Designing a Minibinder for Shikimate Kinase

This site on shikimate kinase from Victivallales poses a problem of mixed chemistry. Lysines and arginines lie among acidic groups, aromatic rings and a proline-rich stretch, so a binder must cover greasy surface while accommodating charge.

Target sequence: MVPARSVVLAGIKHCGKTTLGRLLARHWGVPFLDTDAELEAEFAVRHKRSAGFRDIYRELGEEGFRRLEAEVIDALADGGGVRVIALGGGVVANPFLSPDALRKLGFGVWLDLKPEIAYPRILRRGLPPFLAGSADPEAEFRRICREREPKFRAFAELPFGIETEEPAETVAERLASAIEKEYSK

Starting binder, with three helices: VAKTEFDEEDYDLMDAFFDFYDSDDDDVDAAEINRRTRRILRYFRERGHSLPEVNRKFEPLYFLH

Computed backbone of the complex, before any changes:
């Protein structure tokens, strides 16, 4: 059954927002949107040239990026039909969004990828400098996860734990069922 | 006294790293990522930066996506 509201996915890097979001969107027959892509599109319209979101971040700085991001979120919240939306990393902590902006955007789902699943994924990818340069990379990663958790909890109408490695299609089926159950309450 | 400001070369290096890190290229693997990470850490140490300041400055690039 198609959700009555857009479904909004947030989570840490590697939690599967894009992969799971596309699978959910296909399952319900609704569009999939990625707020980083929407931000890139808006930048291109305003500045009459394309740039990747990292280049945009470097050019605008933290504040400028977060202001553009907030404007994109507000615009998405004001329009469109039912969609699946993957939030860029940090949108839940964006200081320029009103508390109601993300609720207006849709039904918030936190993809709660447990650190004990997430950290092995990072090891398989390779350690970025900020982890490799710390005395205890796993402890540093867990510390960052704890710092980010309150914003995800405040965002989430549905926290969805990912506590085991499973094929993405299996996770998406469980996630779709959990979301549909919330709509039947 | 550790260097506290970052110049254009420092940003170019980190942007290039994360463009590579986030690419879908089949050639991207853990050995190459870890090798590039070690080079970046050596680069900043040799230029007199404290690693905590480097980490604090560039950590947000990891979490943008």
């Amino acid at each position: 059954m198609v959700p009555a509201r857009s479904v909004v996915l947030a989570g840490i890097k590697h939690c599967g927002k894009t992969t799971l979001g596309r699978l959910l969107a296909r399952h319900w027959g609704v569009p999939f949107l990625d707020t980083d892509a929407e931000l890139e599109a808006e930048f291109a319209v305003r500045h009459k040239r394309s740039a990747g979101f990292r280049d945009i971040y470097r050019e605008l700085g933290e504040e400028g990026f977060r202001r553009l991001e907030a404007e994109v979120i507000d615009a998405l919240a004001d329009g469109g039909g039912v969609r699946v939306i993957a939030l860029g990393g940090g949108v839940v902590a964006n200081p320029f969004l009103s508390p109601d902006a993300l609720r207006k955007l849709g039904f918030g789902v936190w993809l709660d990828l447990k650190p004990e699943i997430a950290y092995p994924r990072i090891l398989r990818r390779g350690l970025p400098p900020f982890l490799a340069g710390s005395a205890d990379p796993e402890a540093e990663f867990r510390r960052i996860c704890r710092e980010r958790e309150p914003k995800f909890r405040a965002f989430a109408e549905l926290p969805f734990g990912i506590e085991t490695e499973e094929p993405a299609e299996t996770v998406a089926e469980r996630l779709a069922s959990a979301i549909e159950k919330e709509y039947s309450k | 006294v550790a260097k506290t400001e970052f110049d254009e070369e420092d940003y170019d290096l980190m942007d290039a790293f994360f463009d590579f890190y986030d690419s879908d290229d089949d050639d991207v693997d853990a050995a190459e990522i870890n090798r590039r990470t070690r080079r970046i850490l050596r680069y900043f140490r040799e230029r007199g930066h404290s690693l905590p300041e480097v980490n604090r400055k560039f950590e947000p690039l990891y979490f943008l996506h």

Every structure and every shift in binding described here is computed, not measured. Each round alters the current lead, initially the starting binder. Changed residues are the binder's, and the partners they touch are the target's.

Round 1 makes Tyr21Ile/Ile33Met. Tyr21 rests against Lys13, Arg125 and Pro128 and hydrogen-bonds to the Gly126 backbone, while Ile33 touches Gly126. Is this variant a stronger binder?

Prediction: No, a far weaker one. Both new residues settle against Arg125, giving up the other partners. The missing tyrosine ring may matter, though the methionine could share the blame.

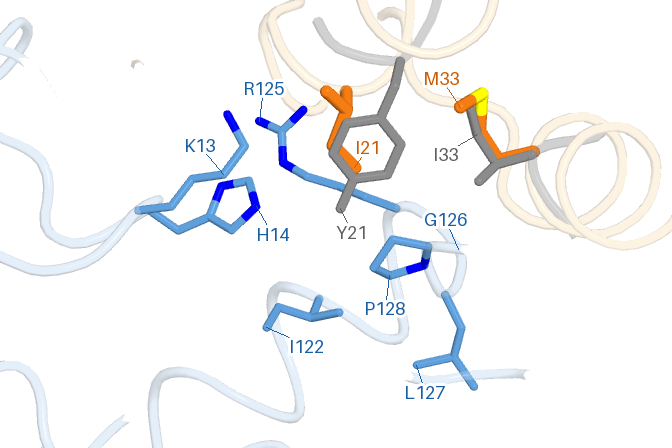
Tyr21Ile/Ile33Met near target Lys13, Arg125 and Pro128, with old side chains gray, new ones orange and target residues blue. These views use one predicted model apiece and draw its polar contacts as dashes; the description keeps to bonds found in a majority of the models.

Round 2 makes Asp12Tyr/Val28Asp/Ile40Met/Leu64Met. Asp12 pairs with Arg58, Val28 touches Arg125, Ile40 meets Pro129, and Leu64 nestles among Phe53, Arg54, Tyr57 and Phe65. What is the consequence for target engagement?

Prediction: Probably much weaker engagement. Tyr12 forfeits the salt bridge, Asp28 finds no lasting partner, Met40 keeps Pro129, and Met64 loses Arg54. These losses may add up, but none is tested alone.

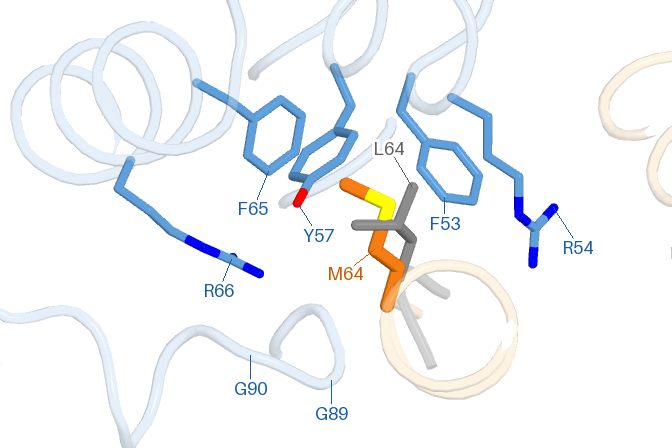
Leu64Met among target Phe53, Arg54, Tyr57 and Phe65.

Round 3 makes Glu8Asn/Leu41Phe/Glu59Asp/Leu61Phe. Glu8 grazes Arg58, Leu41 covers Pro129, Ala132 and Gly133, Glu59 lies against Phe130 and Ile144, and Leu61 meets Arg54 and Tyr57. Does binding drop?

Prediction: Yes, it drops. Asn8 hydrogen-bonds to Arg58 and both phenylalanines retain the old partners. The shorter Asp59 loses Ile144 but also escapes repulsion from Glu140, so the contacts offer no clear explanation.

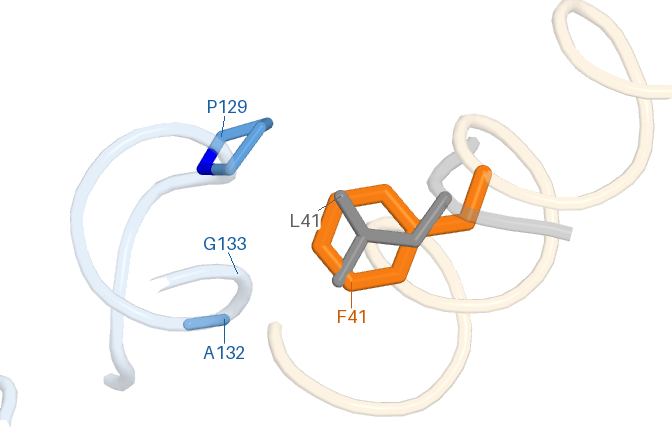
Leu41Phe beside target Pro129, Ala132 and Gly133.

Round 4 makes Ala30Gln/Leu64Phe. Ala30 only skims the stretch from Leu123 to Gly126, and Leu64 occupies its aromatic pocket. Does the binder now bind more or less avidly?

Prediction: Apparently neither; binding looks about the same. Gln30 hydrogen-bonds to the Leu123 backbone and leans on Arg124 and Arg125, while Phe64 loses Arg54 and Phe65. Gains and losses may cancel.

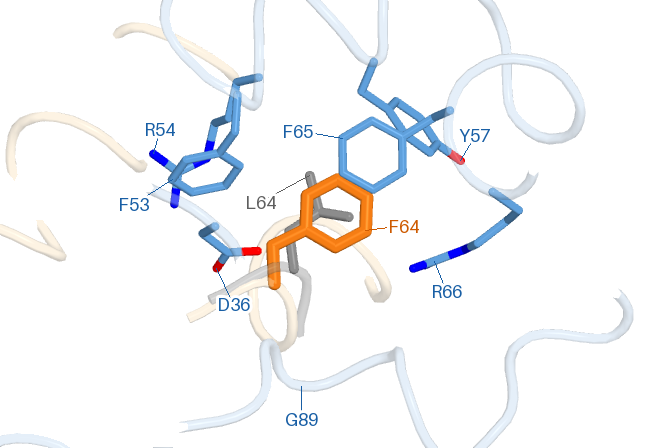
Leu64Phe near target Phe53, Tyr57 and Phe65.

Round 5 makes Tyr11Gln/Ile40Phe. Tyr11 lies against Arg58, and Ile40 against Pro129. Does this render the binder less effective?

Prediction: Yes, less effective. Gln11 makes no stable contact. Phe40 keeps Pro129, but the binder's Phe17 and Tyr21 slip off Pro128. Arginine's flat charged group suits an aromatic neighbor, so removing that ring is one plausible cost.

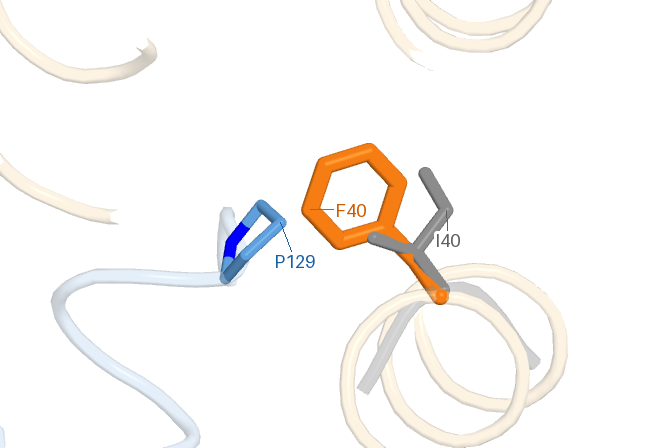
Ile40Phe beside target Pro129.

Round 6 makes Asp12Ser/Pro60Tyr/Phe63Tyr/Leu64Asp. Asp12 pairs with Arg58, Pro60 brushes Tyr57, Phe63 contacts Phe130, Ile144 and Arg148, and Leu64 sits in its pocket. Is this variant a stronger binder?

Prediction: No, it binds about as well. Ser12 loses the salt bridge, Tyr60 only grazes Glu62, and Tyr63 adds Lys13. Asp64 leaves the pocket to hydrogen-bond with the Gly90 backbone and pair with Arg148, perhaps replacing lost packing with polar attraction.

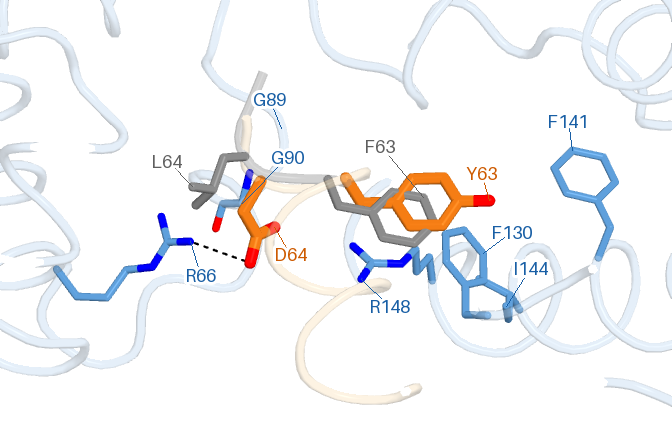
Leu64Asp/Phe63Tyr near target Gly90, Phe130 and Arg148.

Round 7 makes Asp15Glu/Tyr62Lys. Asp15 pairs with Arg58 but sits near the like-charged Asp55. Tyr62 touches Lys13, Pro128 and Phe130 and hydrogen-bonds to His14. What follows for target engagement?

Prediction: Probably no real change. Glu15 keeps both the attraction and the repulsion and adds packing on Arg54. Lys62 retains only Phe130, suggesting that the tyrosine's many contacts are replaceable, or that Glu15 compensates.

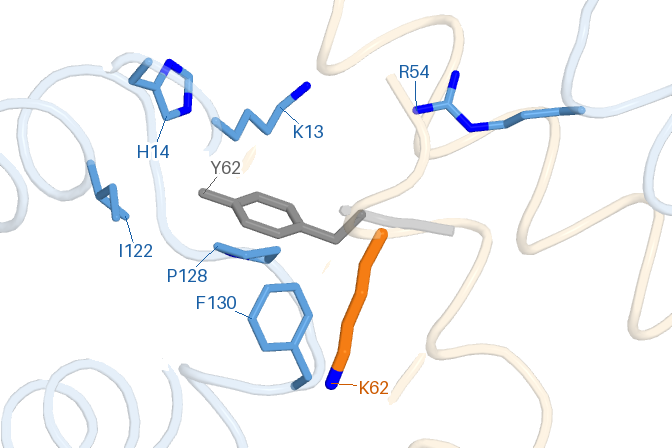
Tyr62Lys near target Lys13, His14, Pro128 and Phe130.

Round 8 makes Asp12Pro/Met14Lys. Asp12 forms its salt bridge with Arg58, and Met14 lightly brushes Pro129. Does binding drop?

Prediction: Yes, it falls. Neither new residue holds a contact, and the binder's Phe17 and Phe18 lose their packing. Since Ser12 gave up the same salt bridge without evident cost, a likelier cause is proline distorting the first helix.

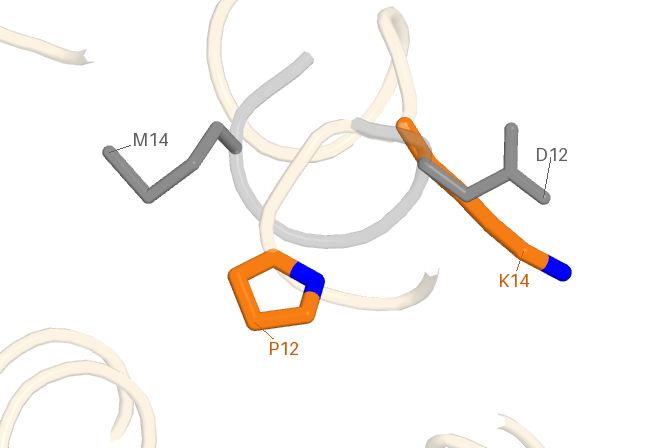
Asp12Pro/Met14Lys, with the old binder overlaid on the new pose and no target residue near enough to draw.

Round 9 makes Tyr11Trp/Asp15Leu. Both old residues contact Arg58, with Asp15 also close to Asp55. Does the binder now bind more or less avidly?

Prediction: More avidly, it seems, and this becomes the current lead. Trp11 spans Tyr57 and Arg58, while Leu15 lies across Arg54, Asp55 and Arg58. A broader ring and relief from acid-acid repulsion may both help, despite the lost salt bridge.

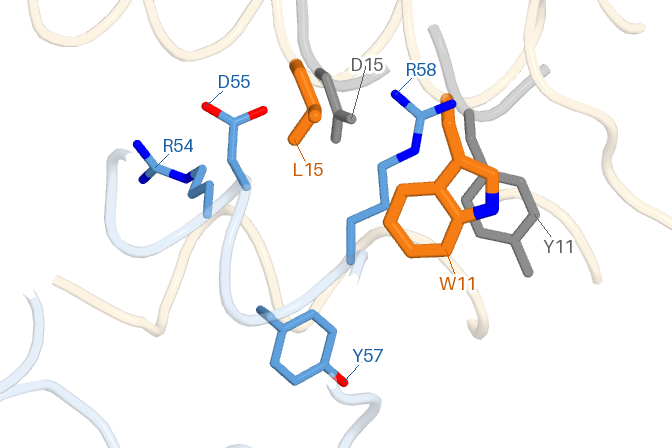
Tyr11Trp/Asp15Leu against target Arg54, Asp55, Tyr57 and Arg58.

Round 10 makes Glu8Lys/Met14Gln/Phe20Leu/Leu64Phe. Glu8 now pairs with Arg58, Met14 and Phe20 just reach Pro129 and Arg125 respectively, and Leu64 fills its pocket. Is the binder rendered less effective?

Prediction: No, about equally effective. Lys8 brings like charge near Arg58, Gln14 stays peripheral, and the Leu20 backbone hydrogen-bonds to Arg125. Phe64 keeps Phe53, Tyr57 and Phe65. The pocket seems to tolerate a ring, and the charge at position 8 appears secondary.

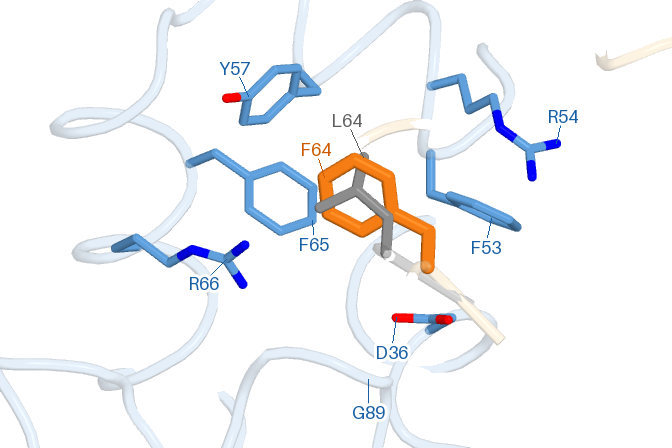
Leu64Phe among target Phe53, Tyr57 and Phe65.

Round 11 makes Glu8Asp/Asn34Ile/Asn55Trp/Leu64Val. Glu8 pairs with Arg58, Asn34 hydrogen-bonds to the Leu127 backbone, Asn55 touches Phe130, and Leu64 packs in its pocket while bonding backbone to backbone with Gly89. Is this variant a stronger binder?

Prediction: No, a weaker one. Asp8 keeps the salt bridge and Trp55 adds Pro129, but Ile34 cannot make the side-chain hydrogen bond. Val64 loses Arg54, Tyr57 and Gly89, perhaps underfilling the pocket without the polar compensation Asp64 found.

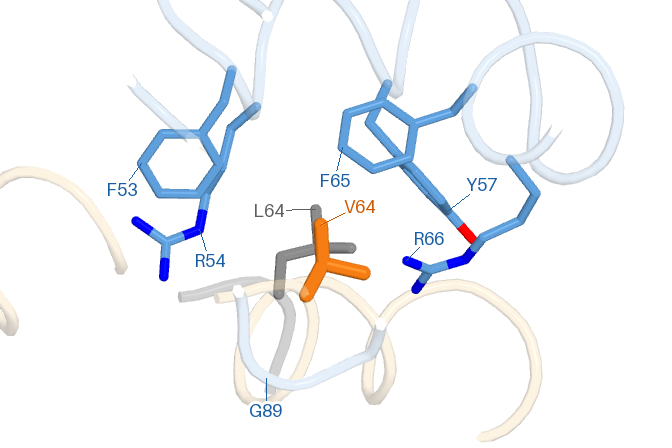
Leu64Val near target Phe53, Tyr57, Phe65 and Gly89.

Round 12 makes Tyr21Asp/Thr37Leu. Tyr21 contacts Lys13, His14, Arg125, Gly126 and Pro128. Thr37 hydrogen-bonds to the Leu127 backbone and touches Pro129. What is the consequence for target engagement?

Prediction: Probably much weaker engagement. Asp21 gains a salt bridge to Arg125 but abandons the other partners. Leu37 lies on both prolines without the hydrogen bond, and the binder's Phe17 loses them. As in round 1, removing Tyr21 accompanies a large decline, though Leu37 may contribute.

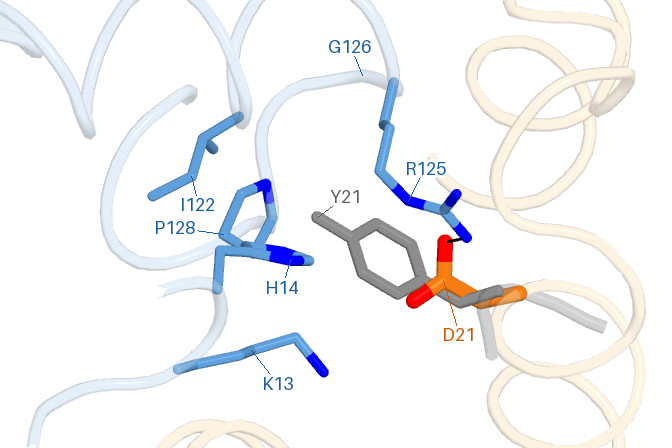
Tyr21Asp near target Lys13, His14, Arg125 and Pro128.

Round 13 makes Phe17Trp/Pro60Arg. Phe17 covers Pro128 and Pro129, while Pro60 scarcely reaches Tyr57. Does binding drop?

Prediction: No, it climbs, making this the current lead. Trp17 covers the same prolines with a larger ring. Arg60 rests on Tyr57 and pairs with Glu62, despite nearby Arg66. Either the broader aromatic face or the new charge pair could be responsible.

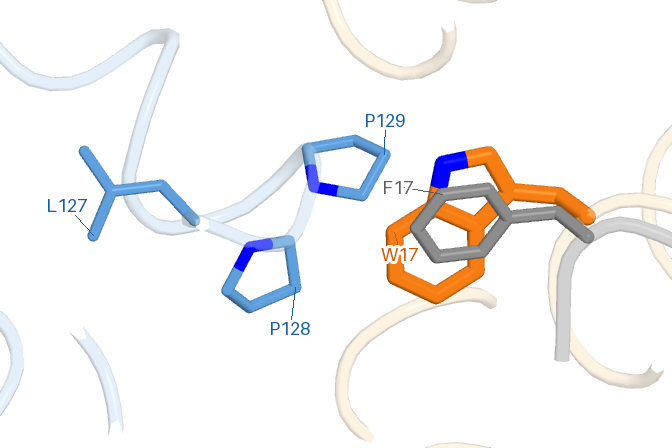
Phe17Trp against target Pro128 and Pro129.

Round 14 makes Glu8Asp/Thr37Ser/Leu51Met/His65Ser. Glu8 engages Arg58, Thr37 meets Leu127 and Pro129, and Leu51 has no lasting partner. His65 contacts Lys17, Asp36, Phe53 and Gly89. Does the binder now bind more or less avidly?

Prediction: More avidly, it seems, and all four changes pass into the current lead. Asp8 and Ser37 preserve their contacts, and Met51 remains unpartnered. Ser65 trades Asp36 for a hydrogen bond to Lys13. A small hydroxyl side chain may suit this polar corner, although its effect is not isolated.

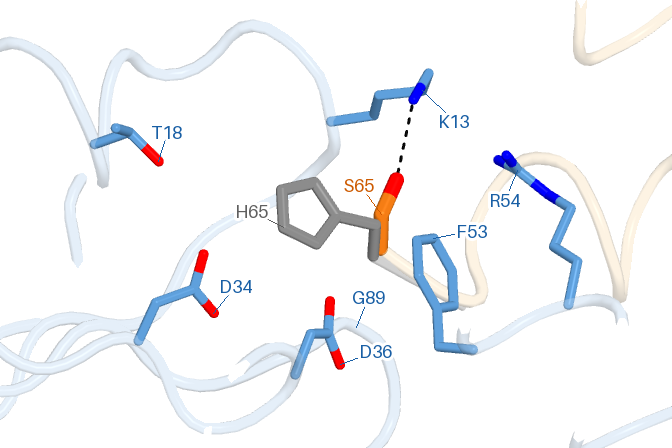
His65Ser near target Lys13, Asp36, Phe53 and Gly89.

Round 15 makes Tyr62Phe/Phe63Met. Tyr62 packs against Lys13, Pro128 and Phe130 and hydrogen-bonds to His14. Phe63 touches Ile12, Lys13, Phe130, Ile144 and Arg148. Is the binder rendered less effective?

Prediction: No, about equally effective, so the current lead stays. Phe62 keeps the packing without the hydrogen bond, which again looks dispensable. Met63 retains only Arg148, and the contacts do not explain why that costs so little.

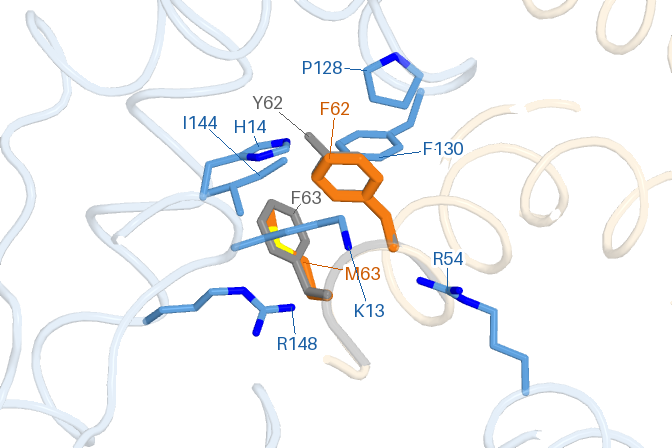
Tyr62Phe/Phe63Met near target His14, Phe130, Ile144 and Arg148.

The best design overall comes from round 14 and also carries the changes from rounds 9 and 13. It is predicted to bind far better than the starting binder, with a confidently modelled interface.

Final binder: VAKTEFDDEDWDLMLAWFDFYDSDDDDVDAAEINRRSRRILRYFRERGHSMPEVNRKFERLYFLS

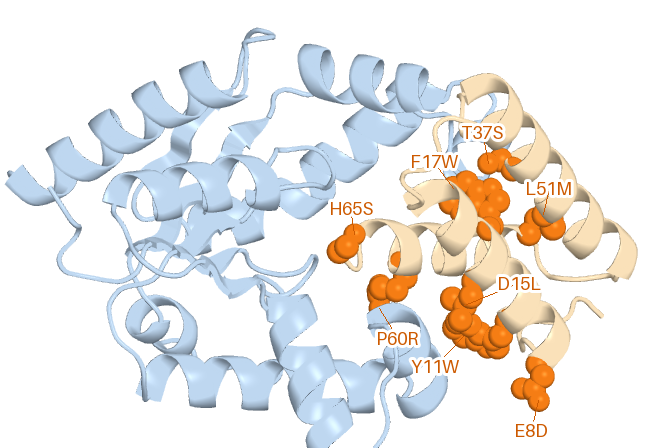
The final complex, with the target pale blue, the binder pale orange and side chains that differ from the start as orange spheres.

What does this target want? Changes came in groups, so each preference is an inference. Along the target's Arg54 to Arg58 stretch, the predictions favor tryptophan at binder position 11 and leucine at 15, with arginine at 60 reaching target Glu62. Around the target's Arg125 to Pro129 stretch, they favor tryptophan at binder position 17, tyrosine at 21, and hydrogen-bond donors at 34 and 37, namely asparagine and serine. At the binder's tail they favor Leu64 in the aromatic pocket, followed by Ser65, although phenylalanine and aspartate appear tolerable at 64. Binder positions 62 and 63 make broad contact yet seem forgiving.

The predictions disfavor replacing the binder's Tyr21, removing the ring at 11, and putting proline at 12. They also argue against greasy residues at 34 or 37, anything bulkier than isoleucine at 40, and valine at 64.